# Mutating a helical minibinder against a Bacillota DUF4315 family protein

Target sequence: MGAKLERLGAELAKARKKKAEWDSRVKDLERRYREEENSEIHEMVHAANLTPDQLSELLKMFAEDSAPKPETIQSVKEEETTHEN

Starting binder, 87 residues: SFSEKEFFLLLIKFIRKKLRRLDVMYGDYLTPEERREYLEIVREVDRLAELQEREPEISDELFGAVISAARRAQSLYSRVARRAAAQ

Here is the predicted structure of the unmutated complex.
């Protein structure tokens, strides 16, 4: 006499699995969005011939809270110092 | 070399990217007041972009304004991101 309860339990488990799959996809999309944005920032700064003062000001203005290190900005700075016209 | 105008435009691009990231990542966490502040910053950045088009050089006043807009955008982003992380 618990057939309806068992069906509802199975449907609930199925729905929770689906939600977990979507939650995982959202996390992956968020990570990919951040990575692509960082890549775009790297390319923009790489194309620029910033003075040390300009680079310092840029880094100051856009530092993340407790967020990712500014390694993308550091990379561009290191590459700029080795780039010669 | 990288002109002051080119650097000013780069700052505009970075502010817009920060604002867009805020909206994409944390838009659902913005209070109505924070949404209004967001829109005010967007309008100020648009105004600054228009002004630089008419200027042969970027004045100290204009640089001060874009730096102020950048600080406002970063401050808003940090507050909302911190609150979202505390959920």
């Amino acid at each position: 006499m618990g057939a309806k309860l068992e069906r509802l339990g199975a449907e609930l488990a199925k729905a929770r699995k689906k939600k977990a799959e979507w939650d995982s996809r959202v996390k992956d999309l968020e990570r990919r969005y951040r990575e692509e944005e960082n890549s775009e920032i790297h390319e923009m700064v790489h194309a620029a011939n910033l003075t040390p003062d300009q680079l310092s000001e840029l880094l100051k203005m856009f530092a993340e809270d407790s967020a990712p290190k500014p390694e993308t900005i550091q990379s561009v700075k290191e590459e700029e110092t080795t780039h010669e016209n | 070399s990288f002109s002051e105008k080119e650097f000013f435009l780069l700052l505009i691009k970075f502010i817009r990217k920060k604002l867009r990231r805020l909206d994409v990542m944390y838009g659902d966490y913005l209070t109505p007041e924070e949404r209004r502040e967001y829109l005010e910053i967007v309008r100020e950045v648009d105004r600054l972009a228009e002004l630089q088009e008419r200027e042969p050089e970027i004045s100290d006043e204009l640089f001060g304004a874009v730096i102020s807009a950048a600080r406002r955008a970063q401050s808003l982003y940090s507050r909302v991101a911190r609150r979202a992380a505390a959920q």

The site ran from target Glu30 to Asp65: a charged helical stretch, a hydrophobic patch including Ile41, Met44, Leu50, Leu58, Met61 and Phe62, and a loop ending in Glu64 and Asp65. The binder met it with helices 1 and 3.

Nothing here was measured; every structure and outcome came from structure prediction. Each trial was compared with the parent sequence, meaning the best design up to then. Residues belong to the binder unless labelled as the target's.

## Trial 1: Phe7→Leu and Leu11→Met

Here's my read on this pair: probably a loss in predicted affinity. In helix 1, Phe7 had rested against target Leu50 and Gln54, and Leu11 against target Met61. The mutant could not be placed reliably, so the cause stayed unclear, and the parent was kept.

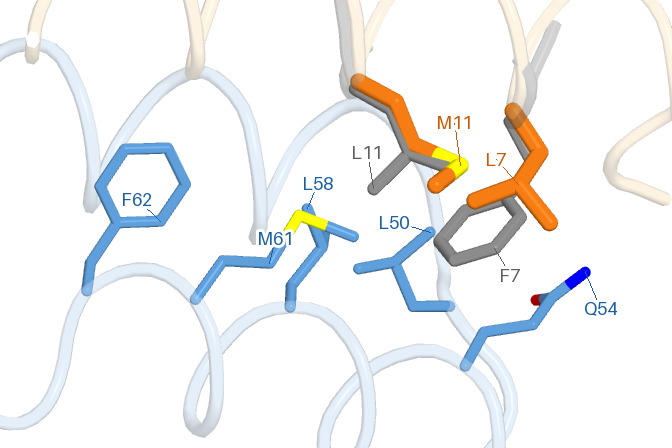
Phe7→Leu and Leu11→Met near target Leu50, Gln54 and Met61, with old side chains gray, new ones orange and target residues blue. In every panel, a dashed line is a polar contact in that particular model; the text follows the consensus of the predictions, so the two can differ.

## Trial 2: Phe7→Met and Leu10→Phe

Relative to the parent sequence, these mutations weakened the predicted interaction and were dropped. Leu10 had lain against target Met44 and Leu50, beside Phe7. Again no trustworthy pose emerged. Both failed pairs removed the Phe7 ring, which suggested it mattered, though neither isolated it.

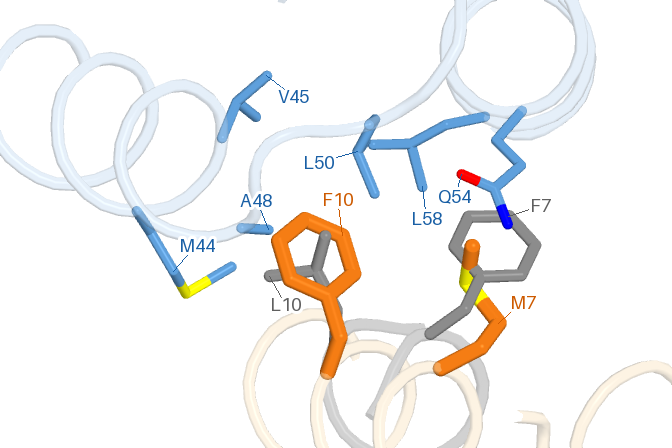
Phe7→Met and Leu10→Phe near target Met44, Leu50 and Gln54.

## Trial 3: Ser78→Asn

For predicted binding, Ser78→Asn was beneficial and was carried forward. The helix 3 serine had no steady contact, while asparagine just grazed target Asp65. Farther off, Phe2 gained a backbone hydrogen bond with target Gln54. The longer amide may have reached the loop better, though so light a touch explained little.

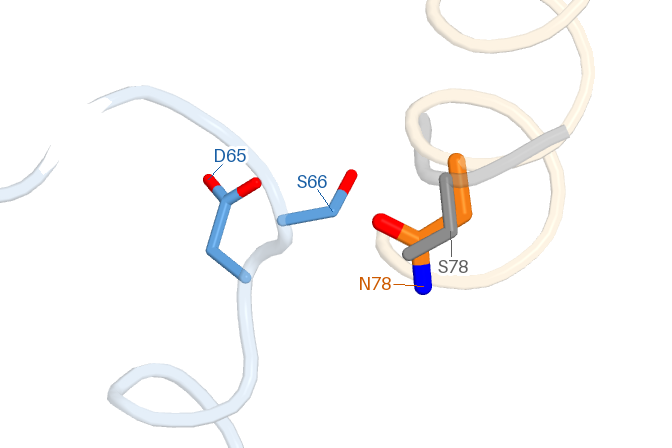
Ser78→Asn beside target Asp65 and Ser66.

## Trial 4: Arg71→Tyr

My read on Arg71→Tyr: probably a gain in modelled affinity, and it joined the parent. Arginine in helix 3 had found no lasting partner, whereas tyrosine packed against target Met61. Aromatic rings pair well with methionine, a plausible source of the gain.

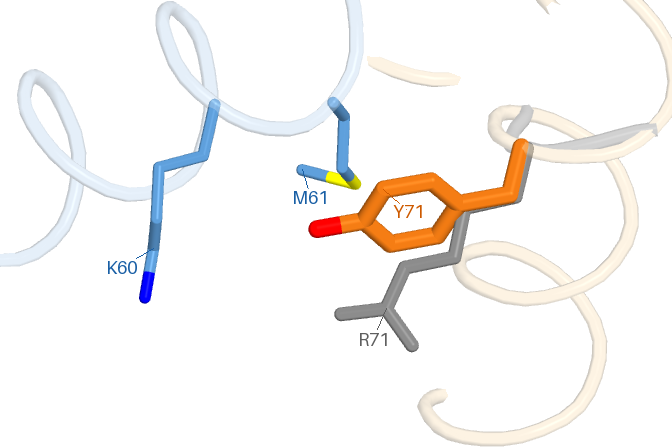
Arg71→Tyr near target Lys60 and Met61, with the old binder laid onto the new pose.

## Trial 5: Phe14→Leu, Leu22→Ala and Ile67→Lys

Compared with the parent, this trio strengthened the predicted interaction, and all three were kept. In helix 1, Leu14 held target Ile41, Leu58 and Phe62 but gave up phenylalanine's contacts with target Met44 and Val45. Position 22 had no steady contact either way.

In helix 3, Lys67 preserved isoleucine's packing on target Met61 and added a salt bridge to target Glu57. Lysine suits such a border, having a greasy stem and a charged tip, but the credit could not be divided.

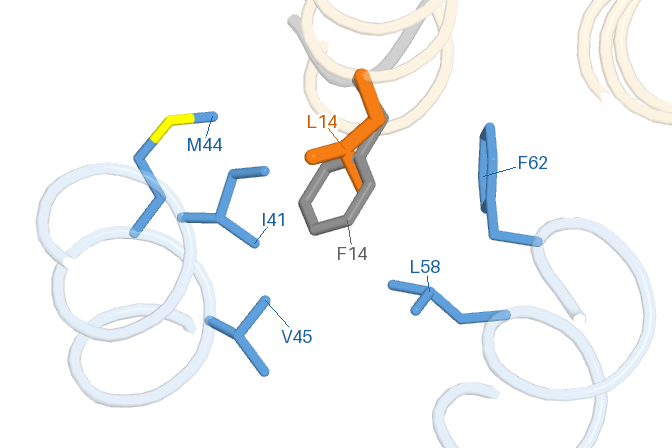
Phe14→Leu among target Ile41, Met44, Val45, Leu58 and Phe62.

## Trial 6: Leu14→Ala

For computed binding, Leu14→Ala was detrimental, so leucine stayed. Alanine reached only target Phe62, losing target Ile41 and Leu58. A lone methyl group probably left the hydrophobic patch underfilled.

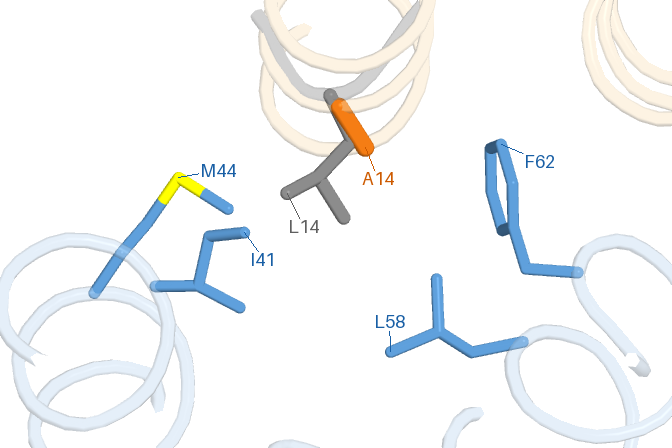
Leu14→Ala facing target Ile41, Leu58 and Phe62.

## Trial 7: Phe2→Met and Lys67→Leu

I read this pair as a likely drop in predicted affinity, and it was discarded. Met2 still touched target Ala48 and Leu50, but the backbone hydrogen bond with target Gln54 disappeared. Leu67 kept target Met61 but could not form the salt bridge to target Glu57. Either loss could have been responsible.

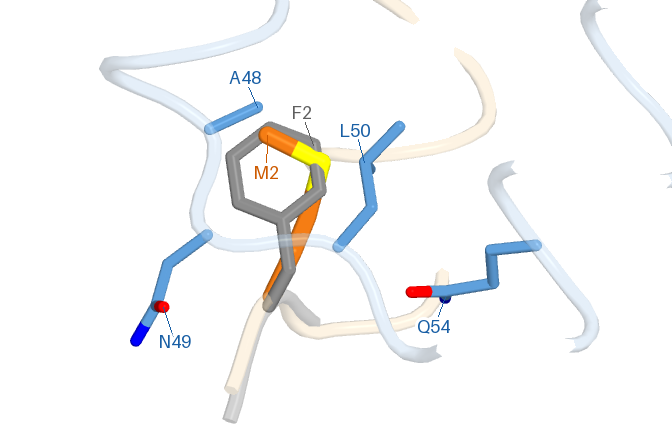
Phe2→Met near target Ala48, Leu50 and Gln54.

## Trial 8: Lys17→Trp and Gln74→Leu

Against the parent, these mutations made the predicted interaction far weaker and were rejected. Lys17 in helix 1 had paired with target Glu40 while lying across target Ile41 and Met44. Gln74 in helix 3 had touched target Phe62 and Ala63. The mutant had no dependable pose, so blaming tryptophan's bulk or the lost charge would be a guess.

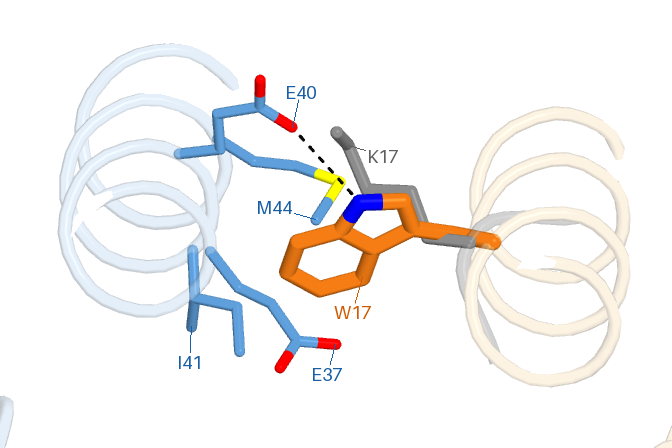
Lys17→Trp near target Glu40, Ile41 and Met44.

## Trial 9: Arg21→Gln and Met25→Asn

For modelled binding, this pair was severely detrimental and was not kept. In helix 1, Arg21 had formed a salt bridge with target Glu37 and a hydrogen bond with target Asn38, while Met25 packed on target Glu30 and Tyr33.

The binder shifted, leaving Gln21 hydrogen-bonded to target Glu71 and Asn25 without a steady partner. The shorter, neutral amides apparently could not anchor this end of the helix.

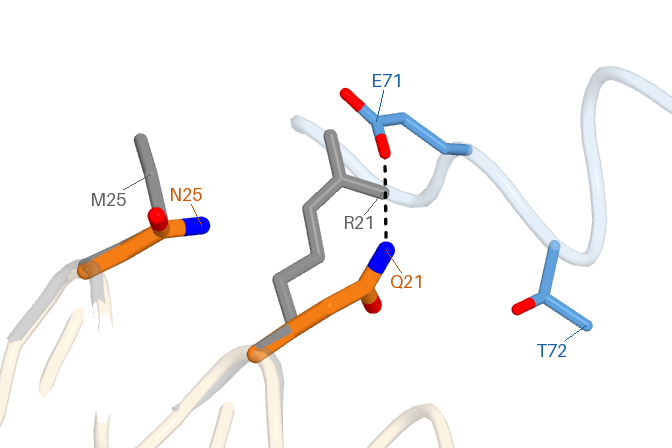
Arg21→Gln and Met25→Asn with target Glu71 and Thr72, the old binder laid onto the new pose.

## Trial 10: Ser3→Lys and Lys18→Ala

My take on these two: probably a gain in predicted affinity, and both entered the parent. Early in helix 1, Ser3 had only brushed target Gln54, and lysine also brushed target Asn49 and Thr51. Ala18 gave up lysine's salt bridge to target Glu64.

Elsewhere, Leu10 gained target Leu58 and Tyr77 hydrogen-bonded to target Arg34. The interface may have settled better overall, since the mutated residues' own contacts did not explain the result.

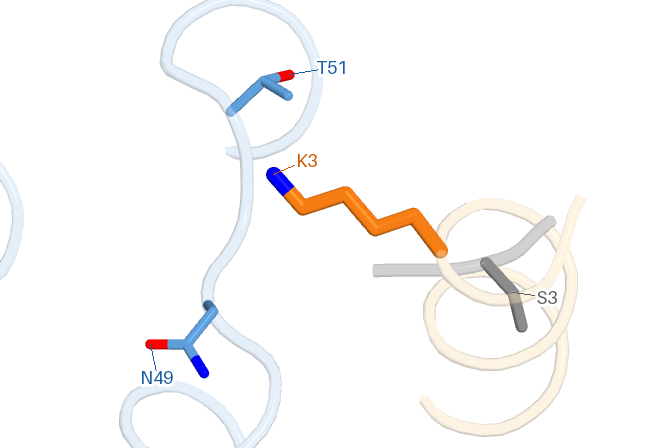
Ser3→Lys near target Asn49 and Thr51.

## Trial 11: Leu14→His

Relative to the parent, Leu14→His left the predicted interaction much weaker, so leucine remained. No convincing pose was found. Phenylalanine had fitted here, so histidine's polarity among target Ile41, Leu58 and Phe62 was a likelier problem than its size.

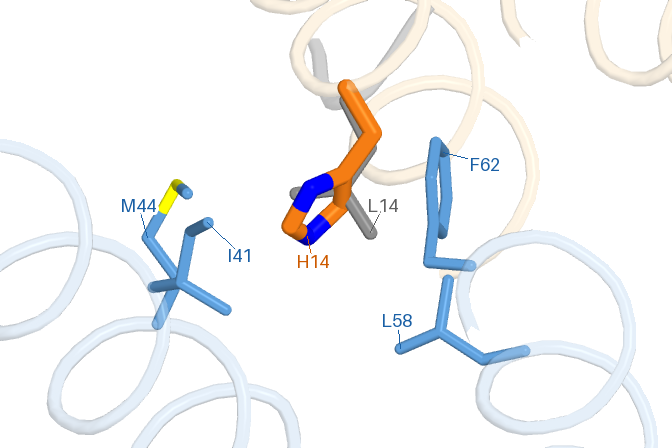
Leu14→His facing target Ile41, Leu58 and Phe62.

## Trial 12: Lys3→Ser, Ile12→Val and Met25→Phe

For predicted binding, this set was unfavorable and was dropped. Ser3 lost the light touches on target Asn49 and Thr51, position 12 had no steady contact either way, and Phe25 matched methionine's contacts with target Glu30, Tyr33 and Arg34. Tyr77 lost its hold on target Arg34 and Glu64, but no single mutation could be blamed.

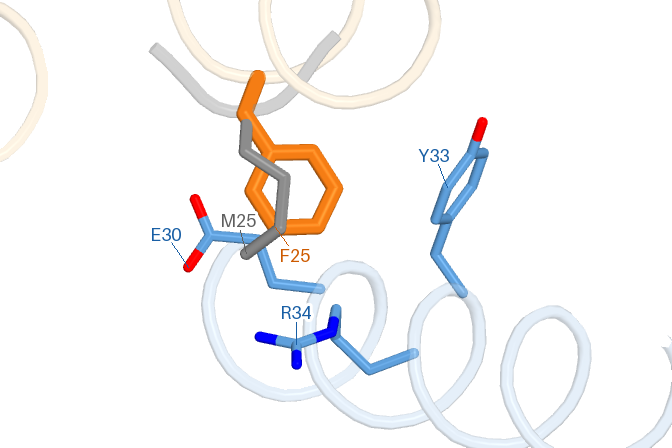
Met25→Phe against target Glu30, Tyr33 and Arg34.

## Trial 13: Gln74→Met

Here's my read on Gln74→Met: probably no real difference in computed affinity, so glutamine stayed. Methionine kept target Phe62 and traded target Met61 and Ala63 for Glu64. Both side chains are long and flexible, and the amide seemed dispensable.

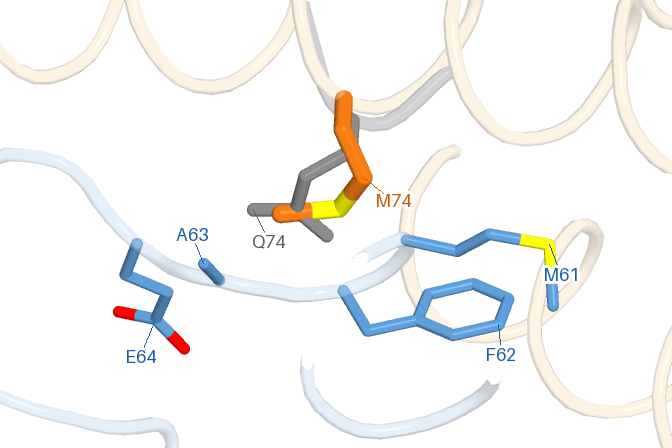
Gln74→Met beside target Met61, Phe62, Ala63 and Glu64.

## Trial 14: Asn78→Tyr

Compared with the parent, Asn78→Tyr weakened the modelled interaction and was discarded. By this stage, Asn78 hydrogen-bonded to the backbone of target Ala63 and packed on target Glu64 and Asp65. Tyrosine merely skimmed target Asp65, and Arg82 lost its salt bridge to that residue. The ring was probably too bulky to nestle against the loop.

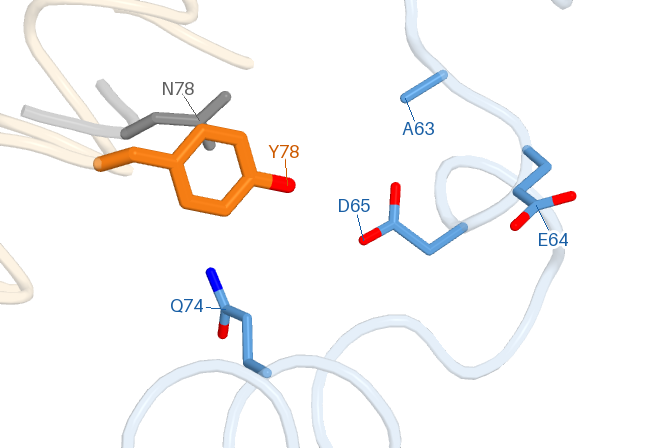
Asn78→Tyr near target Ala63, Glu64 and Asp65.

## Trial 15: Glu6→Met and Ile15→Met

For predicted binding, this helix 1 pair was highly detrimental and was rejected. Glu6 had scarcely reached target Ala48, while Ile15 packed on target Phe62. Losing isoleucine's branched shape may have mattered, but without a reliable pose the cause remained open.

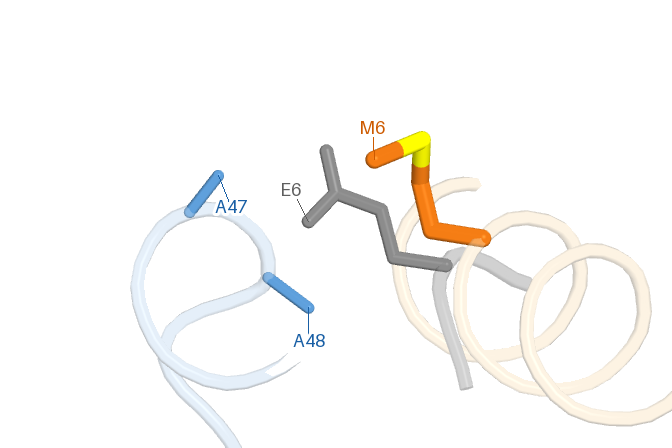
Glu6→Met near target Ala47 and Ala48.

## Trial 16: Arg82→Glu

My reading of Arg82→Glu: probably a loss in predicted affinity, so arginine stayed. The salt bridge from helix 3 to target Asp65 vanished, along with Asn78's loop contacts. Glutamate was likely repelled by the acidic loop.

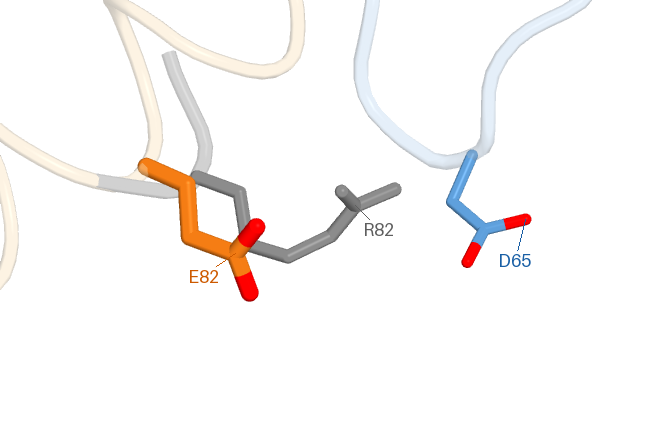
Arg82→Glu near target Asp65.

## Trial 17: Lys17→Ser and Asn78→Gln

Relative to the parent, this pair greatly weakened the predicted interaction and was dropped. Ser17 hydrogen-bonded to target Glu37 but lost lysine's contacts with target Glu40, Ile41 and Met44. Gln78 bonded to the backbone of target Ala63 and Glu64, yet Arg82's salt bridge disappeared. The new hydrogen bonds apparently did not cover these losses.

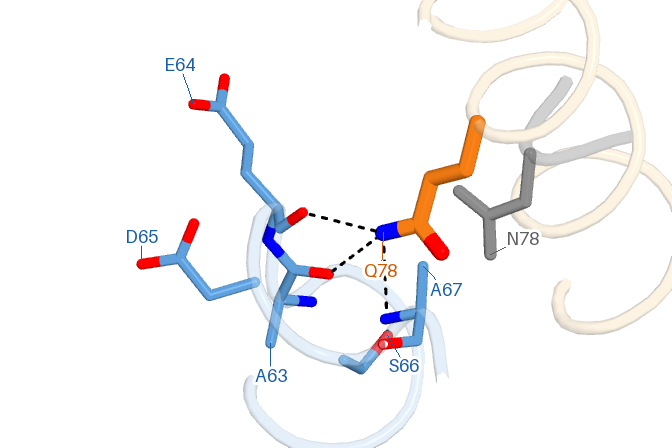
Asn78→Gln along the target loop from Ala63 to Ala67.

## Trial 18: Leu11→Met, Lys67→Ala and Tyr71→Asp

For computed binding, this trio was very harmful, and the parent stood. Met11 and Ala67 still touched target Met61, but the salt bridge to target Glu57 was gone, and Asp71 lost tyrosine's packing on target Met61. Both losses plausibly contributed.

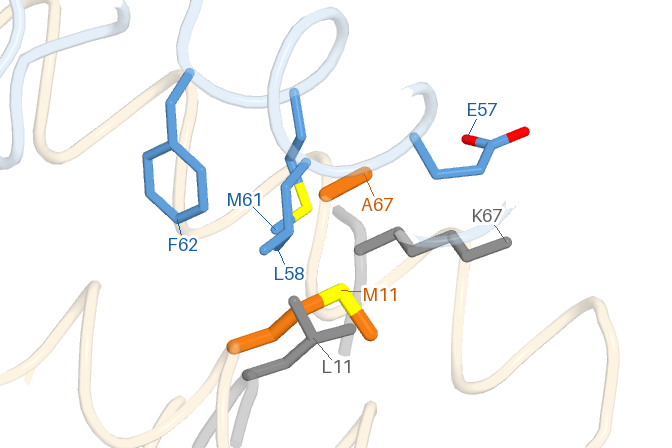
Leu11→Met and Lys67→Ala near target Glu57 and Met61.

## The resulting design

The best design came from trial 10 and carried Ser3→Lys, Phe14→Leu, Lys18→Ala, Leu22→Ala, Ile67→Lys, Arg71→Tyr and Ser78→Asn. It was predicted to bind far better than the start, with a confidently modelled interface.

Final binder: SFKEKEFFLLLIKLIRKALRRADVMYGDYLTPEERREYLEIVREVDRLAELQEREPEISDELFGAVKSAAYRAQSLYNRVARRAAAQ

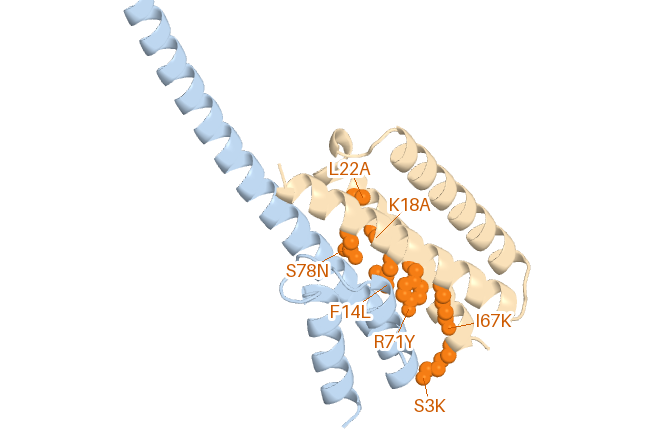
The final complex, with the target pale blue, the binder pale orange and side chains that differ from the start as orange spheres.

## What this target wants

The predictions favored hydrophobic side chains at 7, 10, 11, 14 and 15 over the target's central patch, with Tyr71 on target Met61. Position 14 needed nonpolar bulk such as leucine, and did poorly with alanine or histidine.

Around the patch, they favored long positive side chains facing target acids: Lys17 with Glu40, Arg21 with Glu37, Lys67 with Glu57 and Arg82 with Asp65. Only the last was tested alone, and Lys18's salt bridge proved expendable. Position 25 kept its packing on target Tyr33 as methionine or phenylalanine, Asn78 suited the loop backbone, and position 74 accepted glutamine or methionine.

The models argued against tyrosine at 78, an acid at 82 and, less certainly because other mutations came along, replacing Phe7, Lys17, Arg21 or Lys67.